Target, a PFL domain-containing protein: MIPDKLIDDLERIGVYVIDVFDDYVEVSAESNEHLEYYPPFQNDPYVSRELQDLMDDYDCYLEWYNAGIAHITLDY

Starting binder, a nanobody (VHH): QVQLQESGGGLVQPGGSLRLSCAASGLIEDASWMSWYRQAPGKERELVATTRGLINITQYADSVKGRFTISRDNAKNTVSLQMNSLKPEDTAVYYCNLRRTRDYELVDYWGQGTQVTVSS

In silico complex, binder last:
């Protein structure tokens, strides 16, 4: 069950929440500074330190659906 | 459509300084990456410096760290590269780049380049 506090914290740091499901949050990876599928300085997608720390606090991990959408999933 | 125009290149002695500027036509989104690349004769184009948005996430090539500084002015749609302690190895054409993801695909815009020559 996705905690309401996680949703609040994502929105506070500027991650746009598209939808909320039982076990994951769907977020936009476009037009935010925490996510970039095509960073110029590396081949792997970029996740900001702030977002990574937030996800670590909630025991979540991120999966890319495509270059514009990511899922933040509970890690049980 | 976005158009990029570089300026500020030229001939400079080793140890000197130059400041490159890049003006963009149109509004640049905060999430877009603005970058400087360079290409020396016979070498591949390489990333020199990049910056993103208001969080001011920056990365530099190892060869320029401590000597070059990228800065971005979103209100004026410009990105600049302050180049200090220039070396002959910095001789190259410098290109401004804007990168964004649109409709789930990579979009790159390039300027035409400005020549920087570091020579005695």
């Amino acid at each position: 069950m996705i905690p309401d506090k996680l949703i609040d914290d994502l929105e506070r740091i500027g991650v746009y929440v598209i939808d909320v499901f039982d076990d994951y949050v769907e977020v936009s990876a476009e037009s935010n500074e925490h996510l970039e599928y095509y960073p110029p300085f590396q081949n792997d997608p970029y996740v900001s330190r702030e977002l990574q720390d937030l996800m670590d606090d909630y025991d979540c991990y991120l999966e890319w659906y495509n270059a514009g959408i990511a899922h933040i999933t509970l890690d049980y | 459509q976005v158009q990029l125009q570089e300026s500020g290149g030229g001939l400079v002695q080793p140890g000197g300084s130059l400041r490159l500027s890049c003006a963009a036509s149109g509004l640049i989104e905060d999430a877009s990456w603005m970058s400087w690349y360079r290409q020396a004769p016979g070498k591949e184009r390489e990333l020199v410096a990049t910056t993103r948005g208001l969080i001011n996430i920056t990365q530099y090539a190892d060869s320029v760290k401590g000597r070059f500084t990228i800065s971005r002015d979103n209100a004026k749609n410009t990105v600049s590269l302050q180049m200090n302690s220039l070396k002959p190895e910095d001789t190259a054409v410098y290109y401004c780049n804007l990168r964004r993801t649109r409709d789930y695909e990579l979009v790159d815009y390039w300027g035409q380049g400005t020549q920087v020559t570091v020579s005695s």

The site lies mostly on target loops: an acidic stretch from Glu30 to Glu36, a ring-rich patch of Tyr38, Pro39, Pro40, Phe41 and Tyr46, and a turn at Ala67 and Gly68 flanked by the strand residues Asn66 and Ile69. Numbering runs sequentially along each chain rather than by an antibody scheme. All structures and outcomes here are model-based predictions, untested by experiment. Each mutant is compared with the baseline, the best design up to that point.

The binder's Ile57, in CDR2, rests against target Tyr46. Is the target predicted to be bound less tightly after I57V?

No, more tightly, and I57V enters the baseline. Valine keeps Tyr46 and also meets target Phe41, as the binder's Thr50 now does, while binder Glu29 gains a hydrogen bond to target Ser31. Shedding one carbon may let CDR2 settle closer to the aromatic patch.

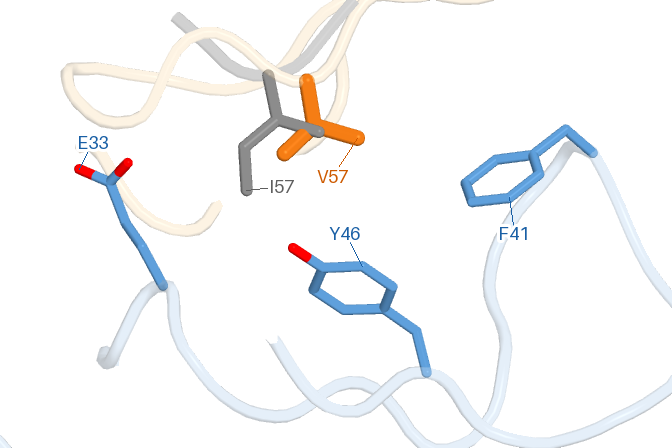
I57V near target Glu33, Phe41 and Tyr46, with the old side chain gray, the new one orange and target residues blue. Only one of the repeated predictions is pictured each time, with dashes for its possible hydrogen bonds; the description keeps to bonds found in a majority of the models.

In CDR3, Tyr104 lies against target Glu30, Asn66, Gly68 and Ile69, and its backbone hydrogen-bonds to Glu30. Does Y104F improve predicted binding, or is it a liability?

Neither; it's about neutral, and the baseline stands. Phenylalanine keeps everything but the Asn66 contact, suggesting that the tyrosine hydroxyl contributes little.

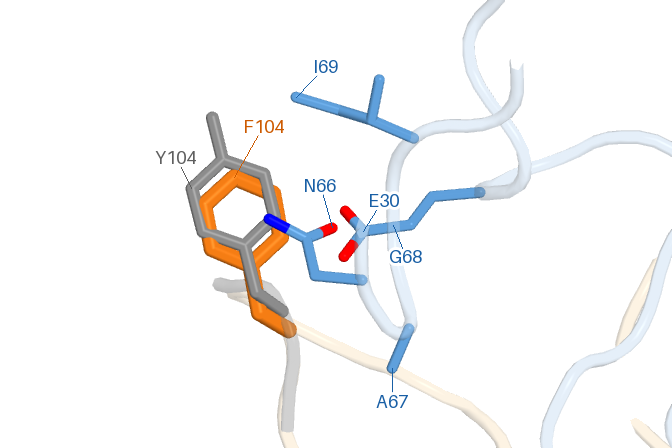
Y104F beside target Glu30 and Asn66 through Ile69.

The binder's Glu29 hydrogen-bonds to target Ser31, Arg99 lies along Tyr38 and bonds to its backbone, and Thr101 touches Glu30 and Ala67. With E29D/R99E/T101I, would the modelled binder hold on more firmly?

No, far less firmly, and the mutant is dropped. The model cannot place it reliably. Turning arginine into an acid beside an acidic target is a plausible cause, but the three replacements cannot be separated here.

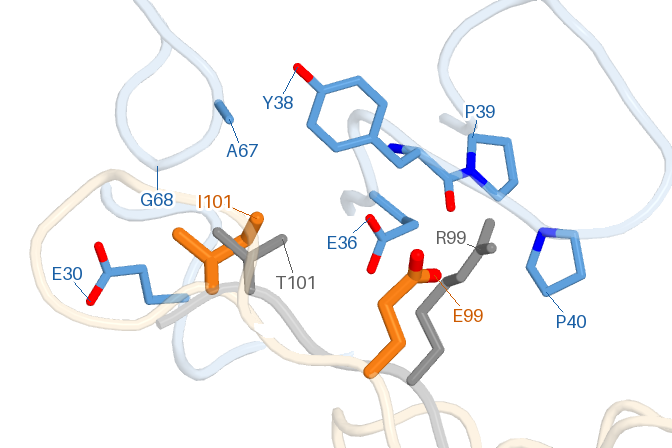
R99E and T101I with target Glu30, Glu36, Tyr38, Pro40 and Ala67.

Arg52, in CDR2, forms a salt bridge with target Glu36, touches Glu33 and hydrogen-bonds to the backbone of Asn32, Glu33 and Leu35. Is binding expected to be looser after R52Q?

Yes, much looser, so arginine stays. No dependable bound arrangement emerges. Glutamine, shorter and uncharged, probably cannot reproduce that network and, in this setting, offers nothing to make up for it.

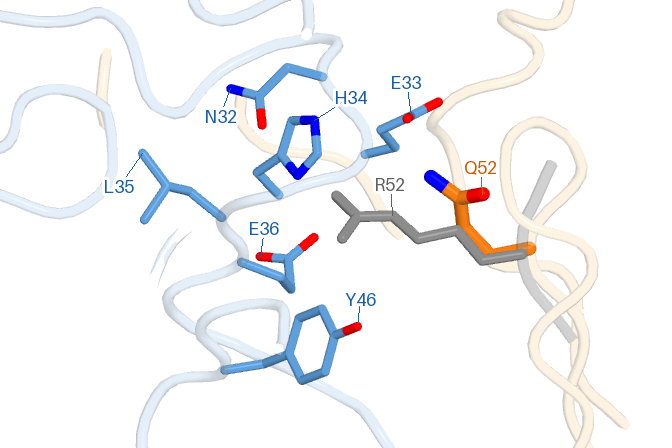
R52Q beside target Asn32 through Glu36.

Tyr104 still covers target Asn66, Gly68 and Ile69 and meets Glu30 through both packing and a backbone bond. Does the model see Y104E as an improvement or a liability?

An improvement, and it is carried forward. Glutamate keeps the backbone bond and the contacts with Asn66, Gly68 and Ile69, gives up packing against Glu30, and adds a hydrogen bond to Asn66. That bond may explain the gain: a carboxylate pairs well with an asparagine amide, and the ring is apparently dispensable.

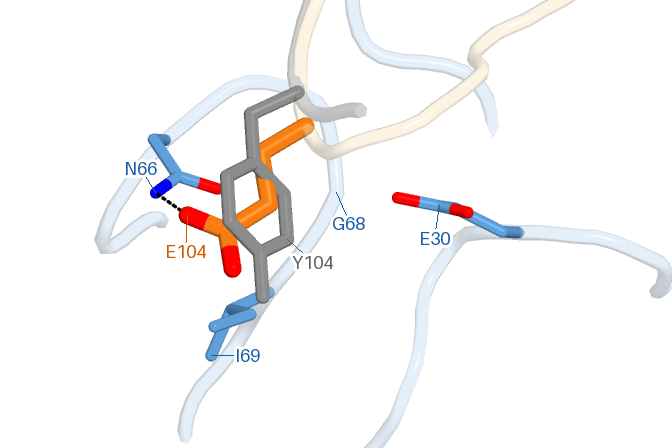
Y104E with target Glu30, Asn66, Gly68 and Ile69.

The binder's Arg102 only grazes target Glu30. Would R102A give a firmer predicted hold?

No, about as firm as before, and it is not adopted. Alanine remains just as marginal, and binder Arg52 loses its bond to the target's Glu33 backbone at no evident cost. A positive charge merely near an acid seems to be worth little.

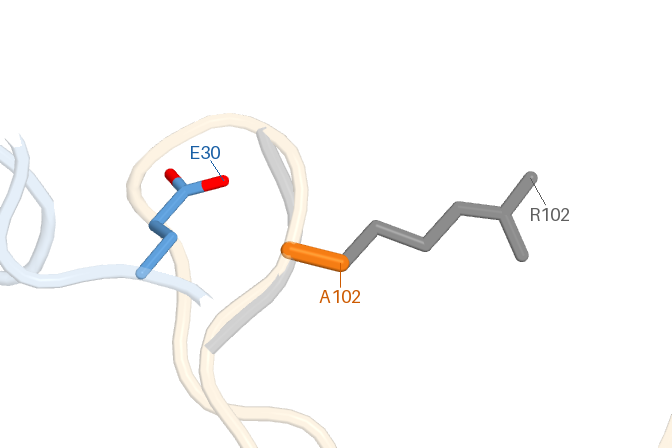
R102A near target Glu30.

On the binder, Leu54 bonds through its backbone to target Glu33, Arg99 holds Tyr38, and Asp103 brushes Glu30. Will the target be bound less tightly in the model after L54F/R99L/D103L?

Yes, far less tightly, and the baseline is unchanged. The mutant has no convincing placement. Leucine at 99 cannot offer a side-chain hydrogen bond to the Tyr38 backbone, which may matter, though this mutant alone cannot assign blame.

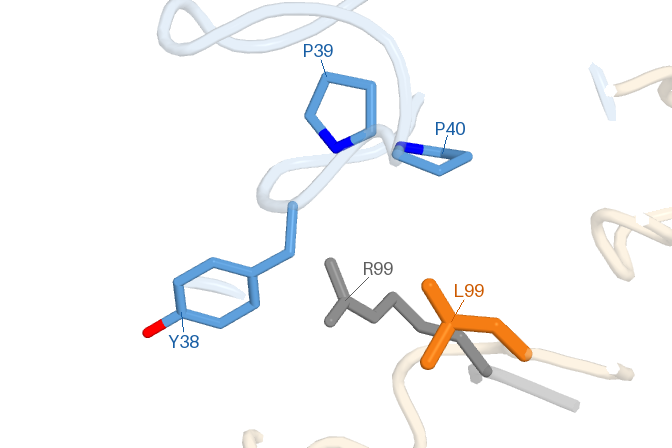
R99L with target Tyr38, Pro39 and Pro40.

Thr50, in CDR2, sits against target Pro40 and Phe41. Does T50E help computed binding, or hurt it?

It hurts badly and is rejected. The model no longer settles on a complex. Glutamate likely pushes a longer, charged side chain against two nonpolar rings that cannot compensate it for losing water.

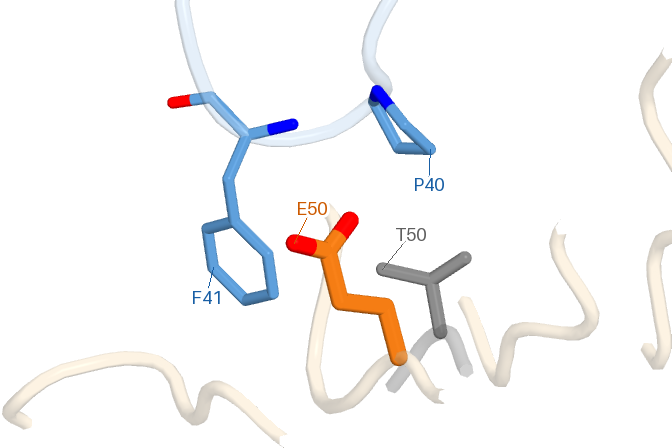
T50E facing target Pro40 and Phe41.

The binder's Ser35 skims target Pro40, Thr50 meets Pro40 and Phe41, and Glu104 bonds to Glu30 and Asn66 while touching Gly68 and Ile69. Would S35I/T50D/E104V be expected to grip more firmly?

No, much less firmly, and none is kept. The binding geometry becomes uncertain. Aspartate brings an acid to the nonpolar patch, valine cannot make the side-chain bond to Asn66, and isoleucine adds bulk; any of these could contribute.

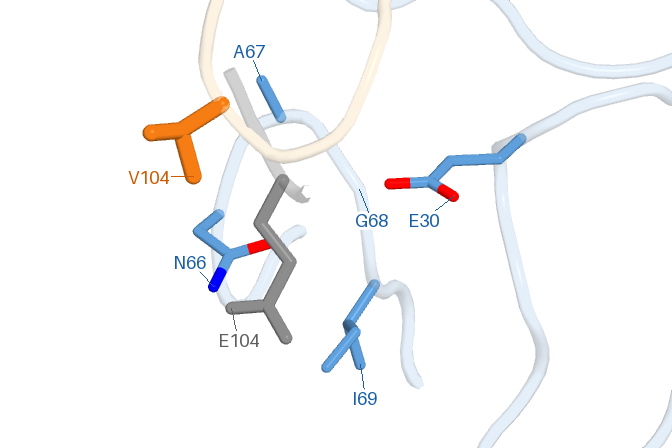
E104V beside target Glu30 and Asn66 through Ile69.

Besides Thr50 on target Pro40 and Phe41, the binder has Leu54's backbone bonded to Glu33 and Leu106 against Tyr38. Is predicted binding weaker after T50D/L54I/L106N?

Yes, far weaker, so the baseline holds. Again no trustworthy complex appears. Aspartate at 50 is suspect by analogy with T50E, but asparagine at 106 also makes a greasy contact polar, and no replacement is isolated.

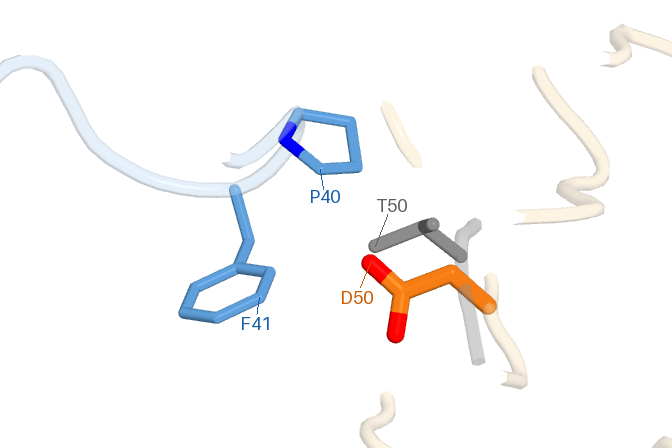
T50D facing target Pro40 and Phe41.

Asp103, in CDR3, has only a glancing contact with target Glu30. Is D103N a predicted asset or a liability?

Neither, and aspartate remains. Asparagine makes the same faint contact, so the two acids were probably not repelling each other much.

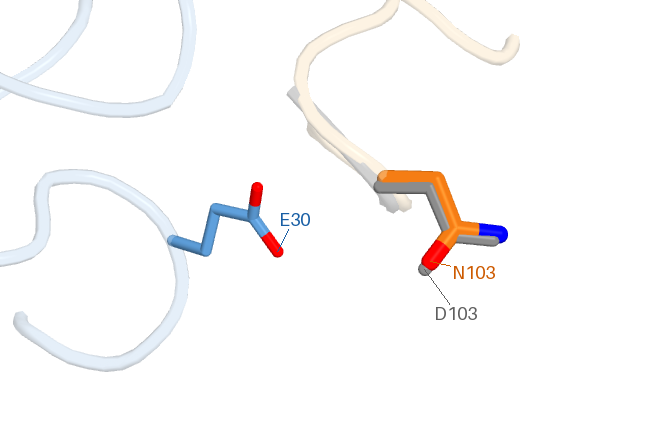
D103N near target Glu30.

The binder's Arg99 leans on target Tyr38 and hydrogen-bonds to its backbone. With R99L alone, would the modelled hold be firmer?

No, far less firm, and it is discarded. With no reliable docking left, this replacement could by itself account for the L54F/R99L/D103L result. A nonpolar side chain is apparently not enough; arginine's reach, hydrogen bond or charge seems necessary.

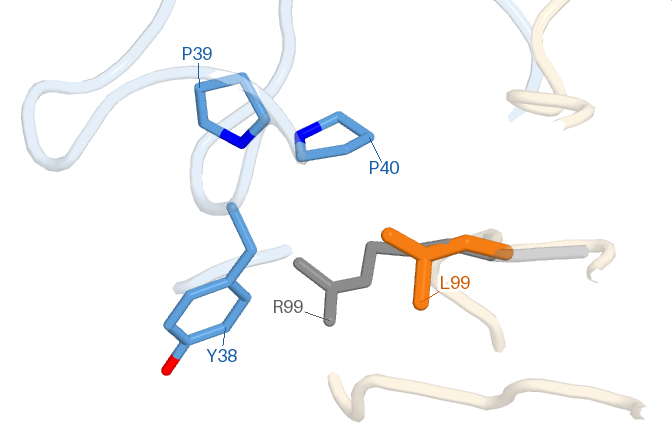
R99L alone, with target Tyr38, Pro39 and Pro40.

Asp30, in the binder's CDR1, touches target Glu33, putting two negative charges close together. Is the target computed to be bound less tightly after D30H?

No, about equally tightly, and the baseline stays. Histidine keeps the contact and trades the like-charge pairing for a hydrogen bond. That looks favorable, and the contacts do not explain why it brings no gain.

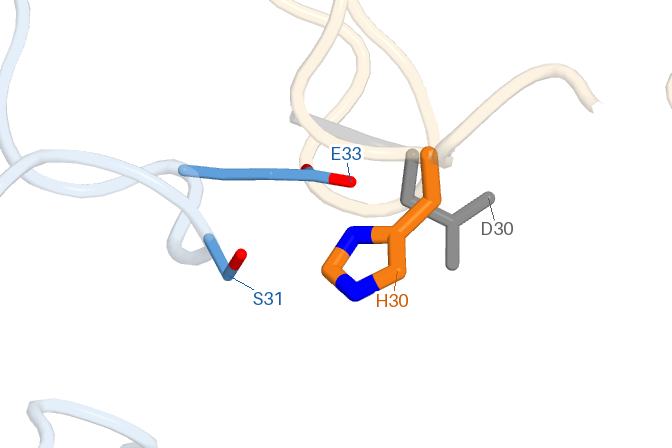
D30H with target Ser31 and Glu33.

The binder's Glu29 now has no lasting target contact, Arg52 ties into target Asn32, Glu33, Leu35 and Glu36, and Thr101 touches Glu30 and Ala67. Does E29D/R52H/T101V improve predicted binding, or is it a liability?

It improves binding greatly, and all three enter the baseline. Asp29 stays clear of the target, Val101 keeps threonine's contacts, and His52 only brushes Asn32 and Glu36. Binder Leu54 and Ile55 lose their backbone bonds to target Glu33, but Leu54 gains packing against Ser31 and Asn32, and Ile55 against Tyr46. Binder Asp30 also no longer crowds Glu33 with its charge.

CDR2 seems to reseat, exchanging polar bonds for packing. Arginine's network is therefore replaceable, even though glutamine alone could not stand in for it. No single replacement can take the credit.

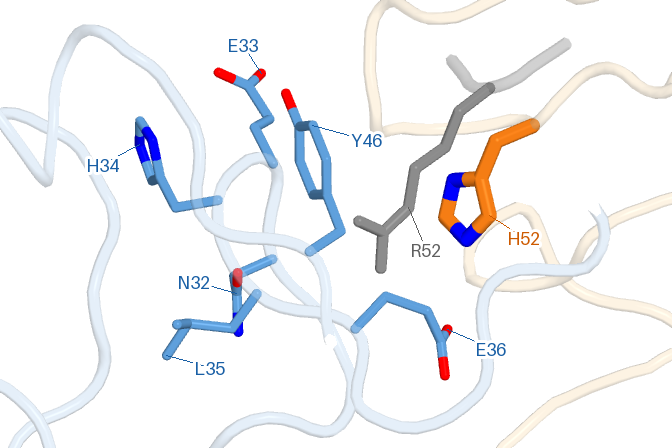
R52H beside target Asn32 through Glu36 and Tyr46.

Thr50 continues to rest on target Pro40 and Phe41. Would T50I be predicted to hold the target more firmly?

No, much less firmly, and threonine stays. Isoleucine keeps Pro40 but loses Phe41. Among its binder neighbors, Trp33 loses target Pro39, Leu47 loses Pro40, and Arg99's packing shifts from Tyr38 to Pro40. Since an uncharged replacement also fares poorly, the position probably limits size as well as charge.

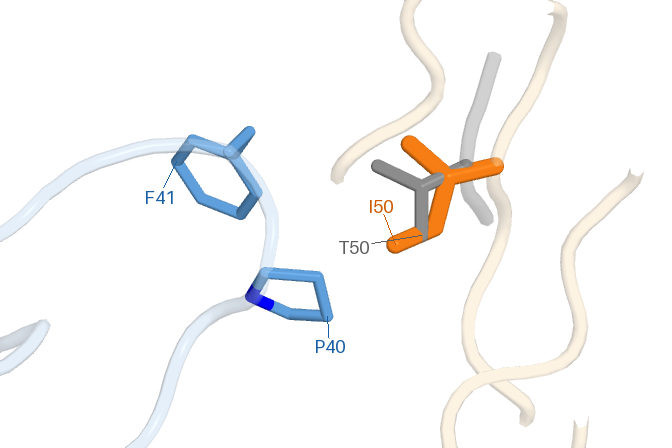
T50I facing target Pro40 and Phe41.

The binder's Ala31 touches target Ser31, Trp33 hydrogen-bonds to Glu36 and lies against it and Pro39, Pro40 and Phe41, and Ile55 meets Glu33 and Tyr46. Is binding expected to be less tight after A31P/W33S/I55T?

Yes, far less tight, and the mutant is set aside. Its position on the target is unresolved. Losing the broad tryptophan ring is the likeliest cause, though proline may distort CDR1 and threonine offers less nonpolar surface.

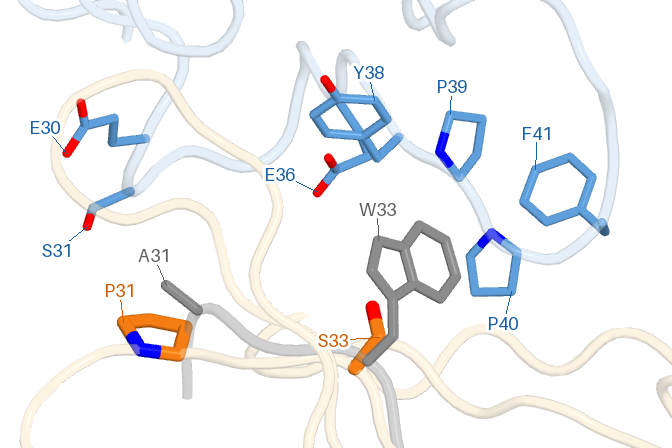
W33S and A31P overlaid on the baseline's pose, with target Ser31, Glu36, Pro39, Pro40 and Phe41.

The best design overall carries E29D/R52H/I57V/T101V/Y104E. It has a confidently modelled interface and is predicted to bind far better than the start.

Final binder: QVQLQESGGGLVQPGGSLRLSCAASGLIDDASWMSWYRQAPGKERELVATTHGLINVTQYADSVKGRFTISRDNAKNTVSLQMNSLKPEDTAVYYCNLRRVRDEELVDYWGQGTQVTVSS

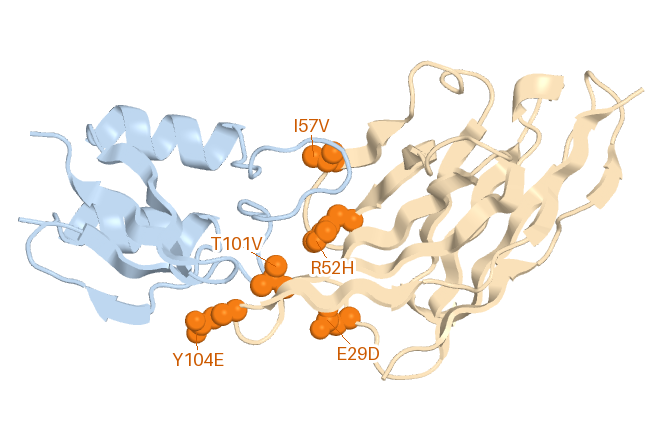
The final complex, with the target pale blue, the binder pale orange and side chains that differ from the start as orange spheres.

What does this target want from a binder?

The predictions favor close, mostly nonpolar packing over the target's Pro39, Pro40, Phe41 and Tyr46. The binder supplies it with a broad ring at Trp33, a small uncharged Thr50 and a compact Val57, supported by Leu47, Ile55 and Gln59. At target Tyr38 they favor the binder's long, hydrogen-bonding Arg99, with Leu106 alongside.

Toward target Asn66 they favor a hydrogen-bond partner, Glu104, over an aromatic ring, while CDR3 also bonds to Glu30. Along target Ser31 to Glu33 they favor packing by binder Leu54 and Ile55, with His52 supported only in company with Asp29 and Val101. Binder positions 30, 102 and 103 tolerate the replacements tried but gain nothing from them.

The models argue against acids or extra bulk at binder position 50, leucine at 99 and glutamine alone at 52. An acid at 99 and a small residue at 33 also look risky, though both appear only alongside other replacements.